# Exploring a minibinder for a DUF1990 family protein

The target is a DUF1990 family protein from Amnibacterium.

Target sequence: MTGVIRRAGWVEPERGLNYAAIGATSTEAVLSYPPEGFRPAQSHHRIGSGASRFELAGRELMTWGALRRAGVIVRDIAAEPGRPDSGRVDPVRGEPSGQRGGGTSRARFLEDGTPWVTPGMTATLVVGGPRAPEAPVKVVWVVDEPGRIGFAYGSRPGHPLQTEHLLLLEHADDDSVWLTCRSIARPAGNRWLPSAIAYGRRQRDAERRMLTALHPVHTA

Starting binder, an 86-residue minibinder: MSKEELIKKLEEIVKEALKKGGKITEEEFKEFFEFLKKMKKEHPELKDFFEQLQVDAYKLYEMKSKEKREELLYEMLDSFKRVARS

Modelled complex:
Amino acid sequence: MTGVIRRAGWVEPERGLNYAAIGATSTEAVLSYPPEGFRPAQSHHRIGSGASRFELAGRELMTWGALRRAGVIVRDIAAEPGRPDSGRVDPVRGEPSGQRGGGTSRARFLEDGTPWVTPGMTATLVVGGPRAPEAPVKVVWVVDEPGRIGFAYGSRPGHPLQTEHLLLLEHADDDSVWLTCRSIARPAGNRWLPSAIAYGRRQRDAERRMLTALHPVHTA
Amino acid sequence: MSKEELIKKLEEIVKEALKKGGKITEEEFKEFFEFLKKMKKEHPELKDFFEQLQVDAYKLYEMKSKEKREELLYEMLDSFKRVARS
């Protein structure tokens, strides 16, 4: 069972996000039928093979580690405040979350205290070096199933874009391990178009670095 | 069409989908997508609602579980009631 931030009541976007099409990256249909004004994108990257590769890369992904290895600064990680049980801690050791239907988001940590990605978790990303613009984000949905693990994050106010990014790791039947990056993006209403284009280039560079960091050739 | 007529139309669409176990064809998905584009022009104050509905349609199109499709469709009906009240 994946944890998805439940859509809030009508007329208001989910609090703490700067766009309304929350969860659009959950389907490849977004590539052909994007929300108005959004540019969709997808890439697939083979990062190795084997269950051990999948488990290690999954842990790196779900602890924000894959992004950090790509050169993305990840800071201010926090569970969503004001939700019931948002401060509760459940140990996670690579197993699916024990979410109940209709449940609330809960903070998850590894035994060493490292935060594990959960729905509603927020962070601040800095993409393209320490002087690049801050990009506040929120985790909008999570996949944690046999052979499939990942999450999508969406932009919060202050982000250069209105955007959602899925990072999905899959262990295929032929034993290969793949990272899928799927996104939608448009400039935030208060941002100049060349600034949005420059940010998009930094995102692509980070994706290439993530592939390099996760590929077993570099670890062998 | 008026807001009230729109909500009744959306309720009709969802109820018809429920009769079929929530399964929609690619053509039905495309028709709904175009309908939402048209309604955004007529009701720009509801654009966030329509964008959320578009995501619901993405999910319905991809869902393999009848049970999960029906759950989402009932959640959609509840959201329509909230829009009707405001």

Every structure and every effect on binding described here was computed, not measured.

## E26R and F29Y

For the E26R/F29Y variant, binding to the target probably deteriorated sharply. Both positions lie in the binder's second helix, where F29 had rested against the target's Y33 and E26 had grazed it. The variant had no reliable pose, so neither replacement could be singled out. The starting design remained the running best.

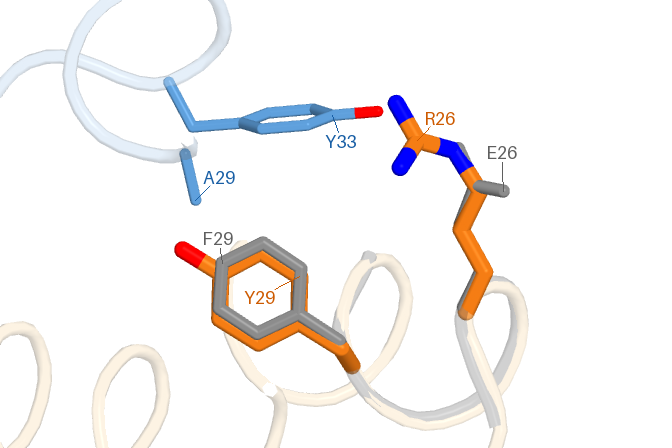
E26R and F29Y laid onto the earlier pose near the target's A29 and Y33, with old side chains gray, new ones orange and target residues blue. The close-ups each come from a single predicted structure, whose polar contacts are dashed; some don't hold up in repeat predictions, and the text doesn't count them.

## E62N

Predicted binding after E62N was reduced. In the binder's third helix, E62 had touched and hydrogen-bonded to the target's T27. The shorter, neutral asparagine instead bonded to the target's S26 and G23 backbone, in a different pose. These new bonds apparently did not make up for the old arrangement, and E62 stayed.

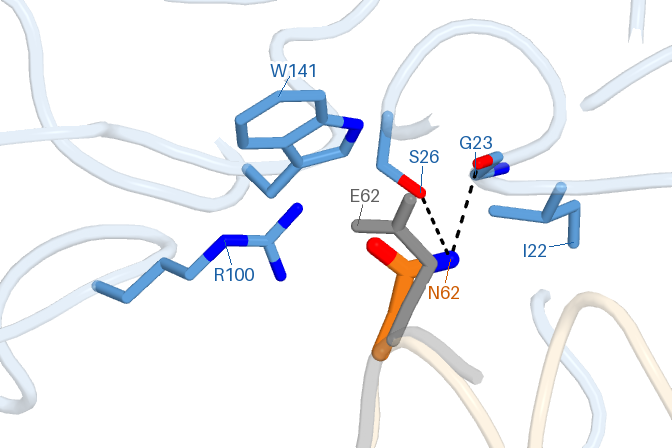
E62N near the target's I22, G23 and S26, with the old binder laid onto the new pose.

## Q52G, D56Q and E62K

The sequence containing Q52G, D56Q and E62K was predicted to bind far more loosely. All three sit in the third helix. Q52 had made a backbone hydrogen bond with the target's R7, D56 a salt bridge to that arginine, and E62 its bond to the target's T27. Glycine can also destabilize a helix, but no dependable pose emerged to show what mattered, and the design was dropped.

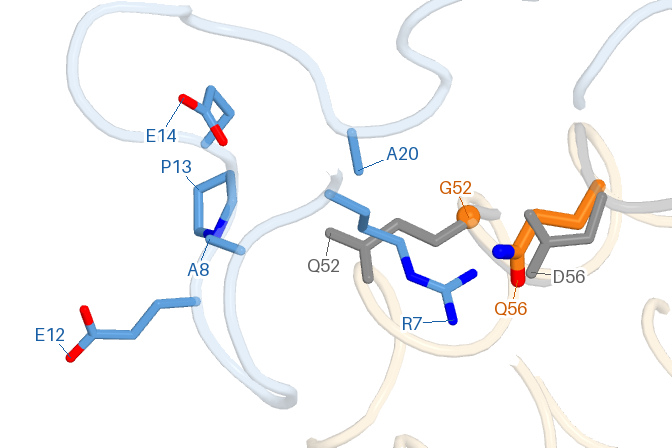
Q52G and D56Q laid onto the earlier pose near the target's R7, A8 and A20.

## D56Y and Y61W

According to the prediction, D56Y and Y61W made the binder better at holding the target. Position 56 traded its salt bridge with the target's R7 for contact with the target's W10. W61 reached the target's A29, whereas Y61 had no lasting partner. The pose shifted, moving the binder's Q52 from the target's R7 to V11.

Added nonpolar contact plausibly outweighed the lost charge pair, though the two replacements shared the credit. This design became the running best.

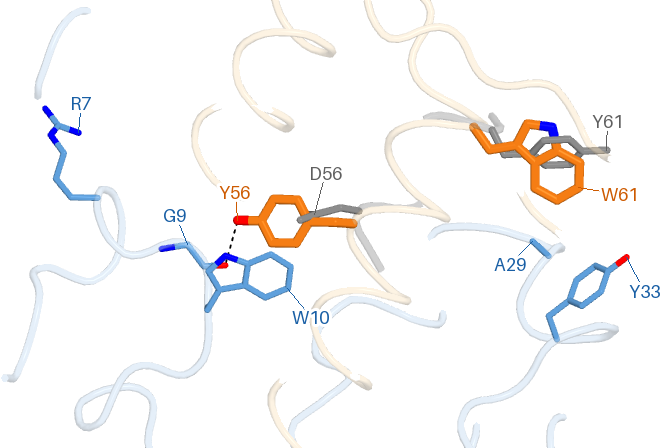
D56Y and Y61W with the target's R7, W10, A29 and Y33.

## D48T and Q52Y

D48T and Q52Y, both in the third helix, weakened predicted binding greatly. T48 touched the target's A20 just as D48 had. Q52, however, had contacted the target's W10, V11 and A20 and hydrogen-bonded to the V11 backbone, while tyrosine kept only W10.

In the shifted pose, the binder's F49 also reached W10, but its V55 left the target's A24. The bulky ring may have fitted poorly along this loop. Neither replacement was kept.

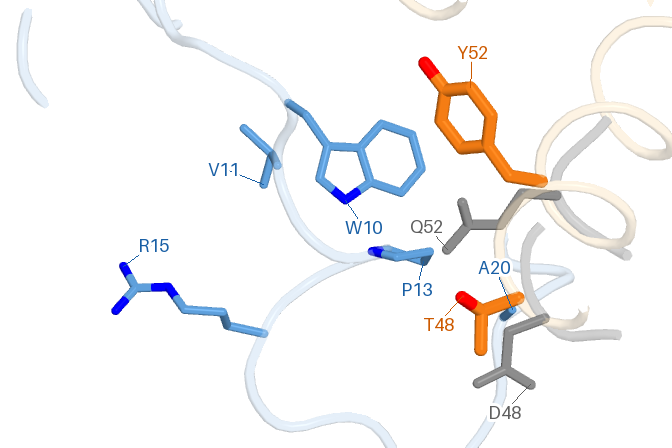
D48T and Q52Y beside the target's W10, V11 and A20.

## Q52E, V55R and S79I

With Q52E, V55R and S79I, binding probably deteriorated a great deal. The binder's V55 had nestled against the target's A21, I22, G23 and A24. Arginine kept A21 and I22 and bonded to the A20 backbone, but lost the rest. E52 had no stable partner, nor did position 79 in the fourth helix, before or after.

The pose shifted and the binder's E62 lost its bond to the target's T27. A long, charged side chain seemed ill suited to valine's compact, nonpolar site. The running best stood.

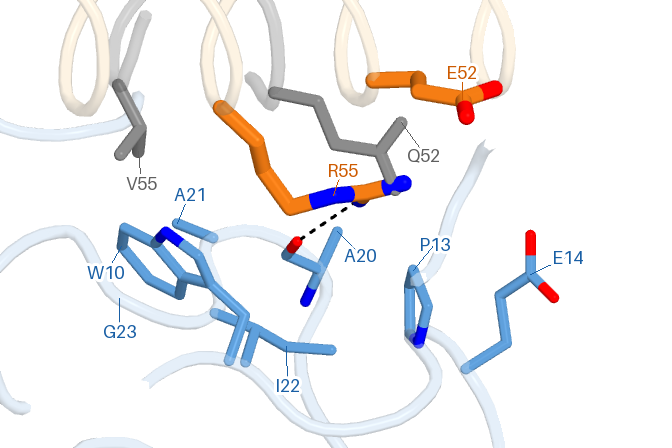
V55R and Q52E near the target's W10 and A20 through G23.

## E51K, E62D and R82Y

Modelled binding after E51K, E62D and R82Y was much reduced. In the third helix, E51 had touched the target's A20 and formed a salt bridge with its R186, which lysine would be expected to repel. Aspartate shortened the side chain that had reached the target's T27, and R82 in the fourth helix had only brushed the target around W10. Without a credible pose, any explanation remained a guess. The design was set aside.

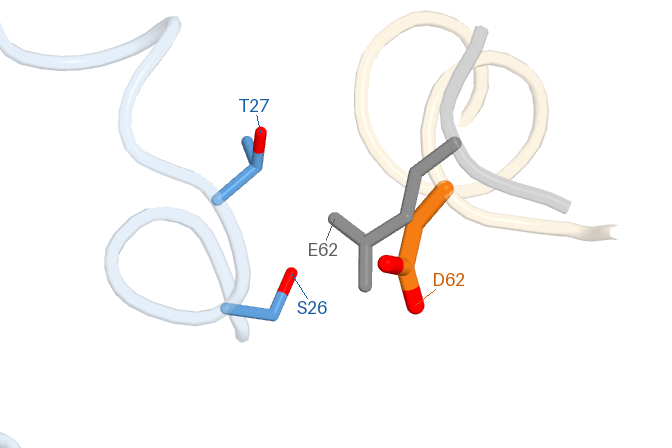
E62D laid onto the earlier pose beside the target's S26 and T27.

## Y58W and E75P

The sequence containing Y58W and E75P was expected to bind much more loosely. The binder's Y58, in the third helix, had lain against the target's A24, T27, A29 and V30 and hydrogen-bonded to the Y33 backbone. Tryptophan kept that packing and added Y33 and P35, but lost the bond, while the binder's V55 lost the target's I22 and A24.

P75 touched the target's W10, which E75 had only skimmed, but proline may have distorted the fourth helix. Either replacement could have been responsible, and both were discarded.

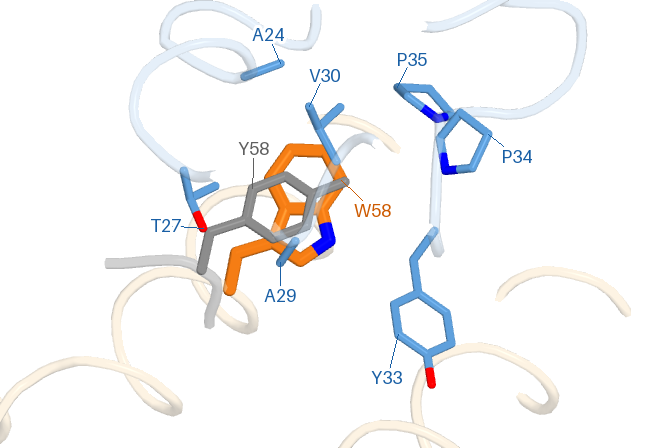
Y58W among the target's A24, T27, A29, V30, Y33 and P35.

## E51Q, Y56F and E71D

The prediction was that E51Q, Y56F and E71D made the binder worse at holding the target. Neutral Q51 still touched the target's A20 but gave up the salt bridge to R186, and F56 did not maintain tyrosine's contact with the target's W10. Position 71, in the fourth helix, had no regular partner either way. These conservative replacements thus removed both charged and nonpolar contact, and the running best was retained.

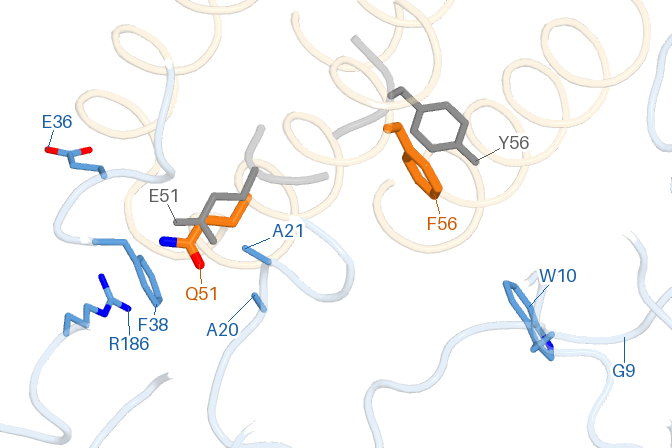
E51Q and Y56F with the target's W10, A20 and R186.

## Q52E and E71Q

Q52E and E71Q had essentially no effect on predicted binding. In a shifted pose, E52 kept the target's W10 and A20 and exchanged the V11 contact and backbone bond for a salt bridge with R15, perhaps an even trade. Q71, like E71, made no lasting contact.

The running best did not change. Since Q52E was tolerated here, V55R or S79I looked the likelier cause of the earlier loss.

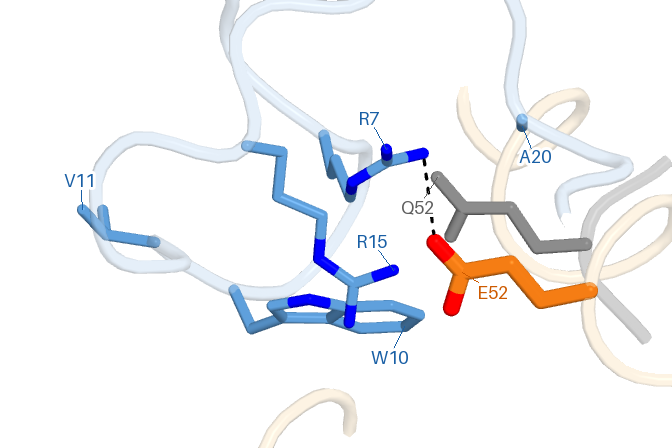
Q52E near the target's W10, V11, R15 and A20.

## L53F, W61Y and E75A

For the L53F/W61Y/E75A variant, binding probably deteriorated. Returning position 61 to tyrosine removed its contact with the target's A29, and A75 lost glutamate's glancing touch near the target's R6 and W10. Neither residue at position 53, in the third helix, engaged the target consistently. The result fitted a useful role for W61 without isolating it, and the design was not kept.

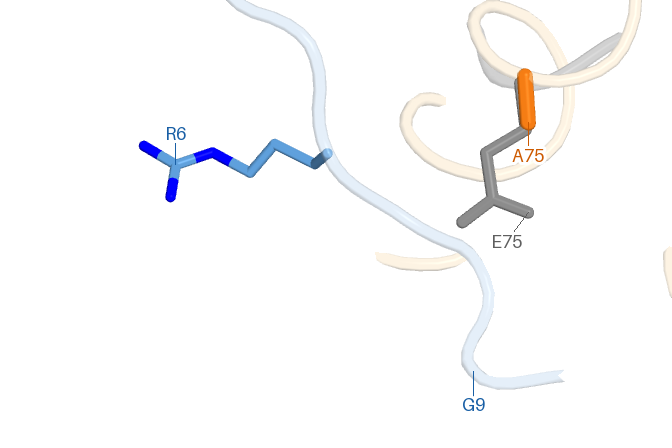
E75A near the target's R6 and G9.

## L53S and E62N

Computed binding after L53S and E62N was reduced. This time N62 kept the hydrogen bond to the target's T27, but not glutamate's packing against it. The pose shifted, and the binder's Q52 lost the target's V11. Position 53 still had no steady partner, though serine might have supported the binder's fold less well than leucine. Both original residues stayed.

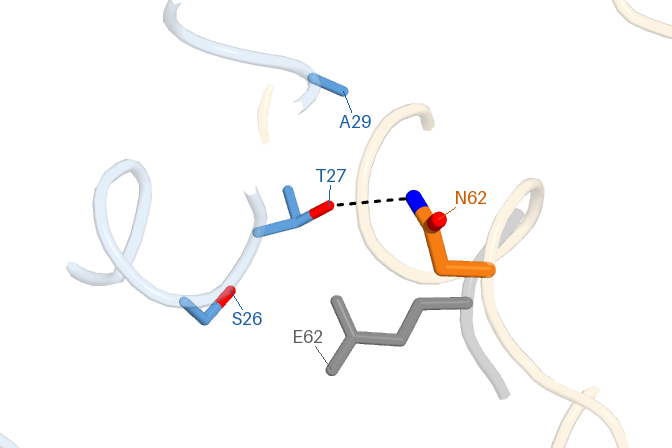
E62N beside the target's S26, T27 and A29.

## Q54H

The sequence containing Q54H was predicted to bind more tightly. In the third helix, Q54 had hydrogen-bonded to the backbone of the target's Y33. Histidine preserved that bond and also leaned on the target's P35, a natural partner for a flat ring.

The pose shifted, bringing the binder's K37 against the target's E36 and its E51 against the target's A21, although its K40 sat near the like-charged R186 of the target. As the only replacement, Q54H earned the credit and entered the running best.

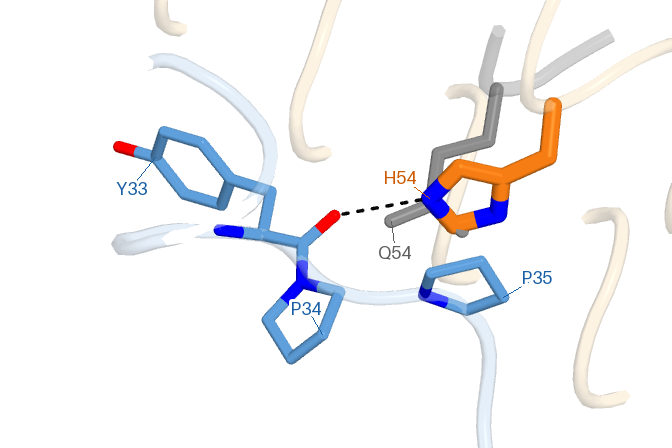
Q54H with the target's Y33, P34 and P35.

## K30Y

According to the prediction, K30Y left the binder worse at holding the target. Lysine and tyrosine at this second-helix position both lay against the target's Y33, so the contacts did not explain the decline. K30 stayed.

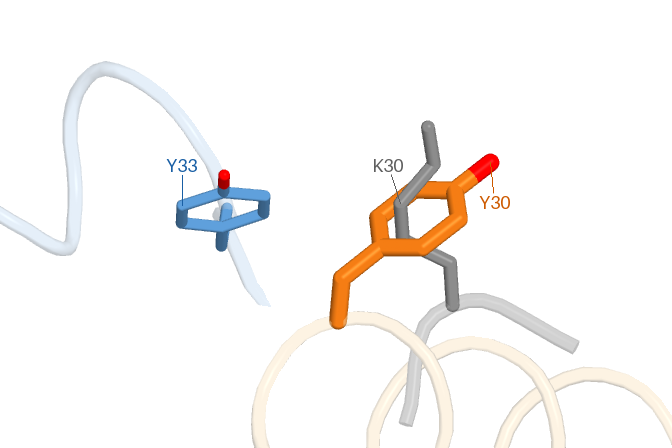
K30Y beside the target's Y33.

## Q52K, W61Y and E62Q

Q52K, W61Y and E62Q weakened modelled binding substantially. K52 added the target's W10 to glutamine's contact with A20. However, Y61 lost tryptophan's hold on the target's A29 and Y33, and Q62 touched the target's T27 without hydrogen-bonding to it. The losses at 61 and 62 echoed earlier designs and may have reinforced each other. None of the replacements was carried forward.

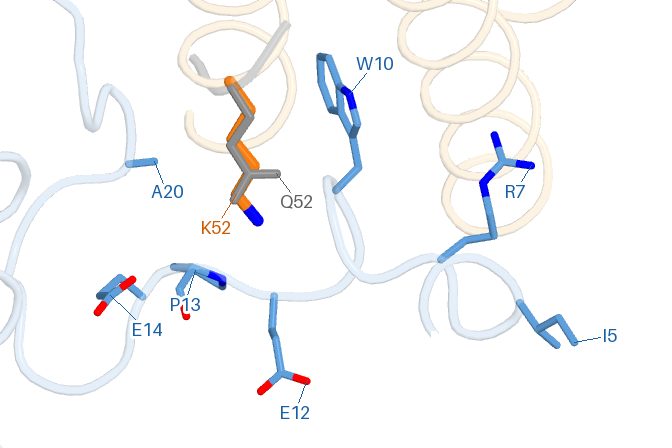
Q52K near the target's R7, W10 and A20.

## F29M, Y56M and K59F

For the F29M/Y56M/K59F variant, binding probably improved. In the running best, the binder's F29 and Y56 no longer had steady partners, and K59, in the third helix, only grazed the target's A8. Now M29 met the target's Y33, M56 its W10 and F59 its I5.

The binder's K40 gained a salt bridge with the target's E36, while its K37 lost E36, V55 lost I22 and W61 lost Y33. Flexible methionines and a phenylalanine plausibly suited these hydrophobic target residues, though no replacement was tested alone. All three were kept.

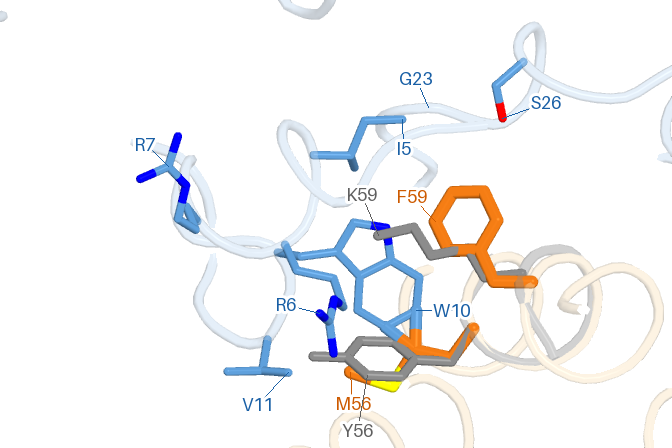
K59F and Y56M near the target's I5, R7 and W10.

## The overall best design

That design was the best overall, with a confidently modelled interface and far better predicted binding than the start. It carried F29M, Q54H, D56M (by way of tyrosine), K59F and Y61W.

Final binder: MSKEELIKKLEEIVKEALKKGGKITEEEMKEFFEFLKKMKKEHPELKDFFEQLHVMAYFLWEMKSKEKREELLYEMLDSFKRVARS

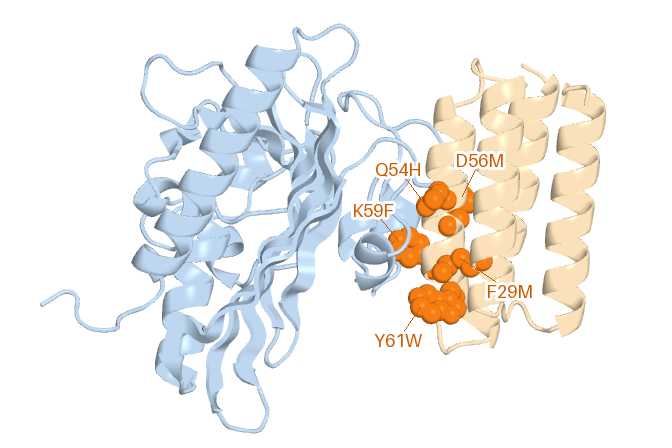
The final complex, with the target pale blue, the binder pale orange and side chains that differ from the start as orange spheres.

## What this target wants from a binder

The predictions favored an interface carried by the binder's third helix. At its center, compact V55 met the target's A21 and A24, while Y58 covered A24, T27, A29 and V30. Both Y58 and H54 hydrogen-bonded to the target's Y33 backbone, and histidine's ring added contact with P35.

Around that center, the models preferred hydrophobic side chains, although these were introduced in groups: M56 for the target's W10, F59 for I5 and W61 for A29. From the second helix, the binder's E26, M29, K30 and F33 gathered around the target's Y33.

Glutamate was favored at binder position 62, facing the target's T27, and at 51, facing its R186. In the final model, the binder's E71 and E75 also paired with the target's R6, and K40 with E36.

The predictions argued most directly against asparagine at 62 and tyrosine at 30. Evidence from combined replacements also discouraged removing the charge at 51, arginine at 55, tryptophan at 58, tyrosine at 52 or 61, and glycine or proline within the helices.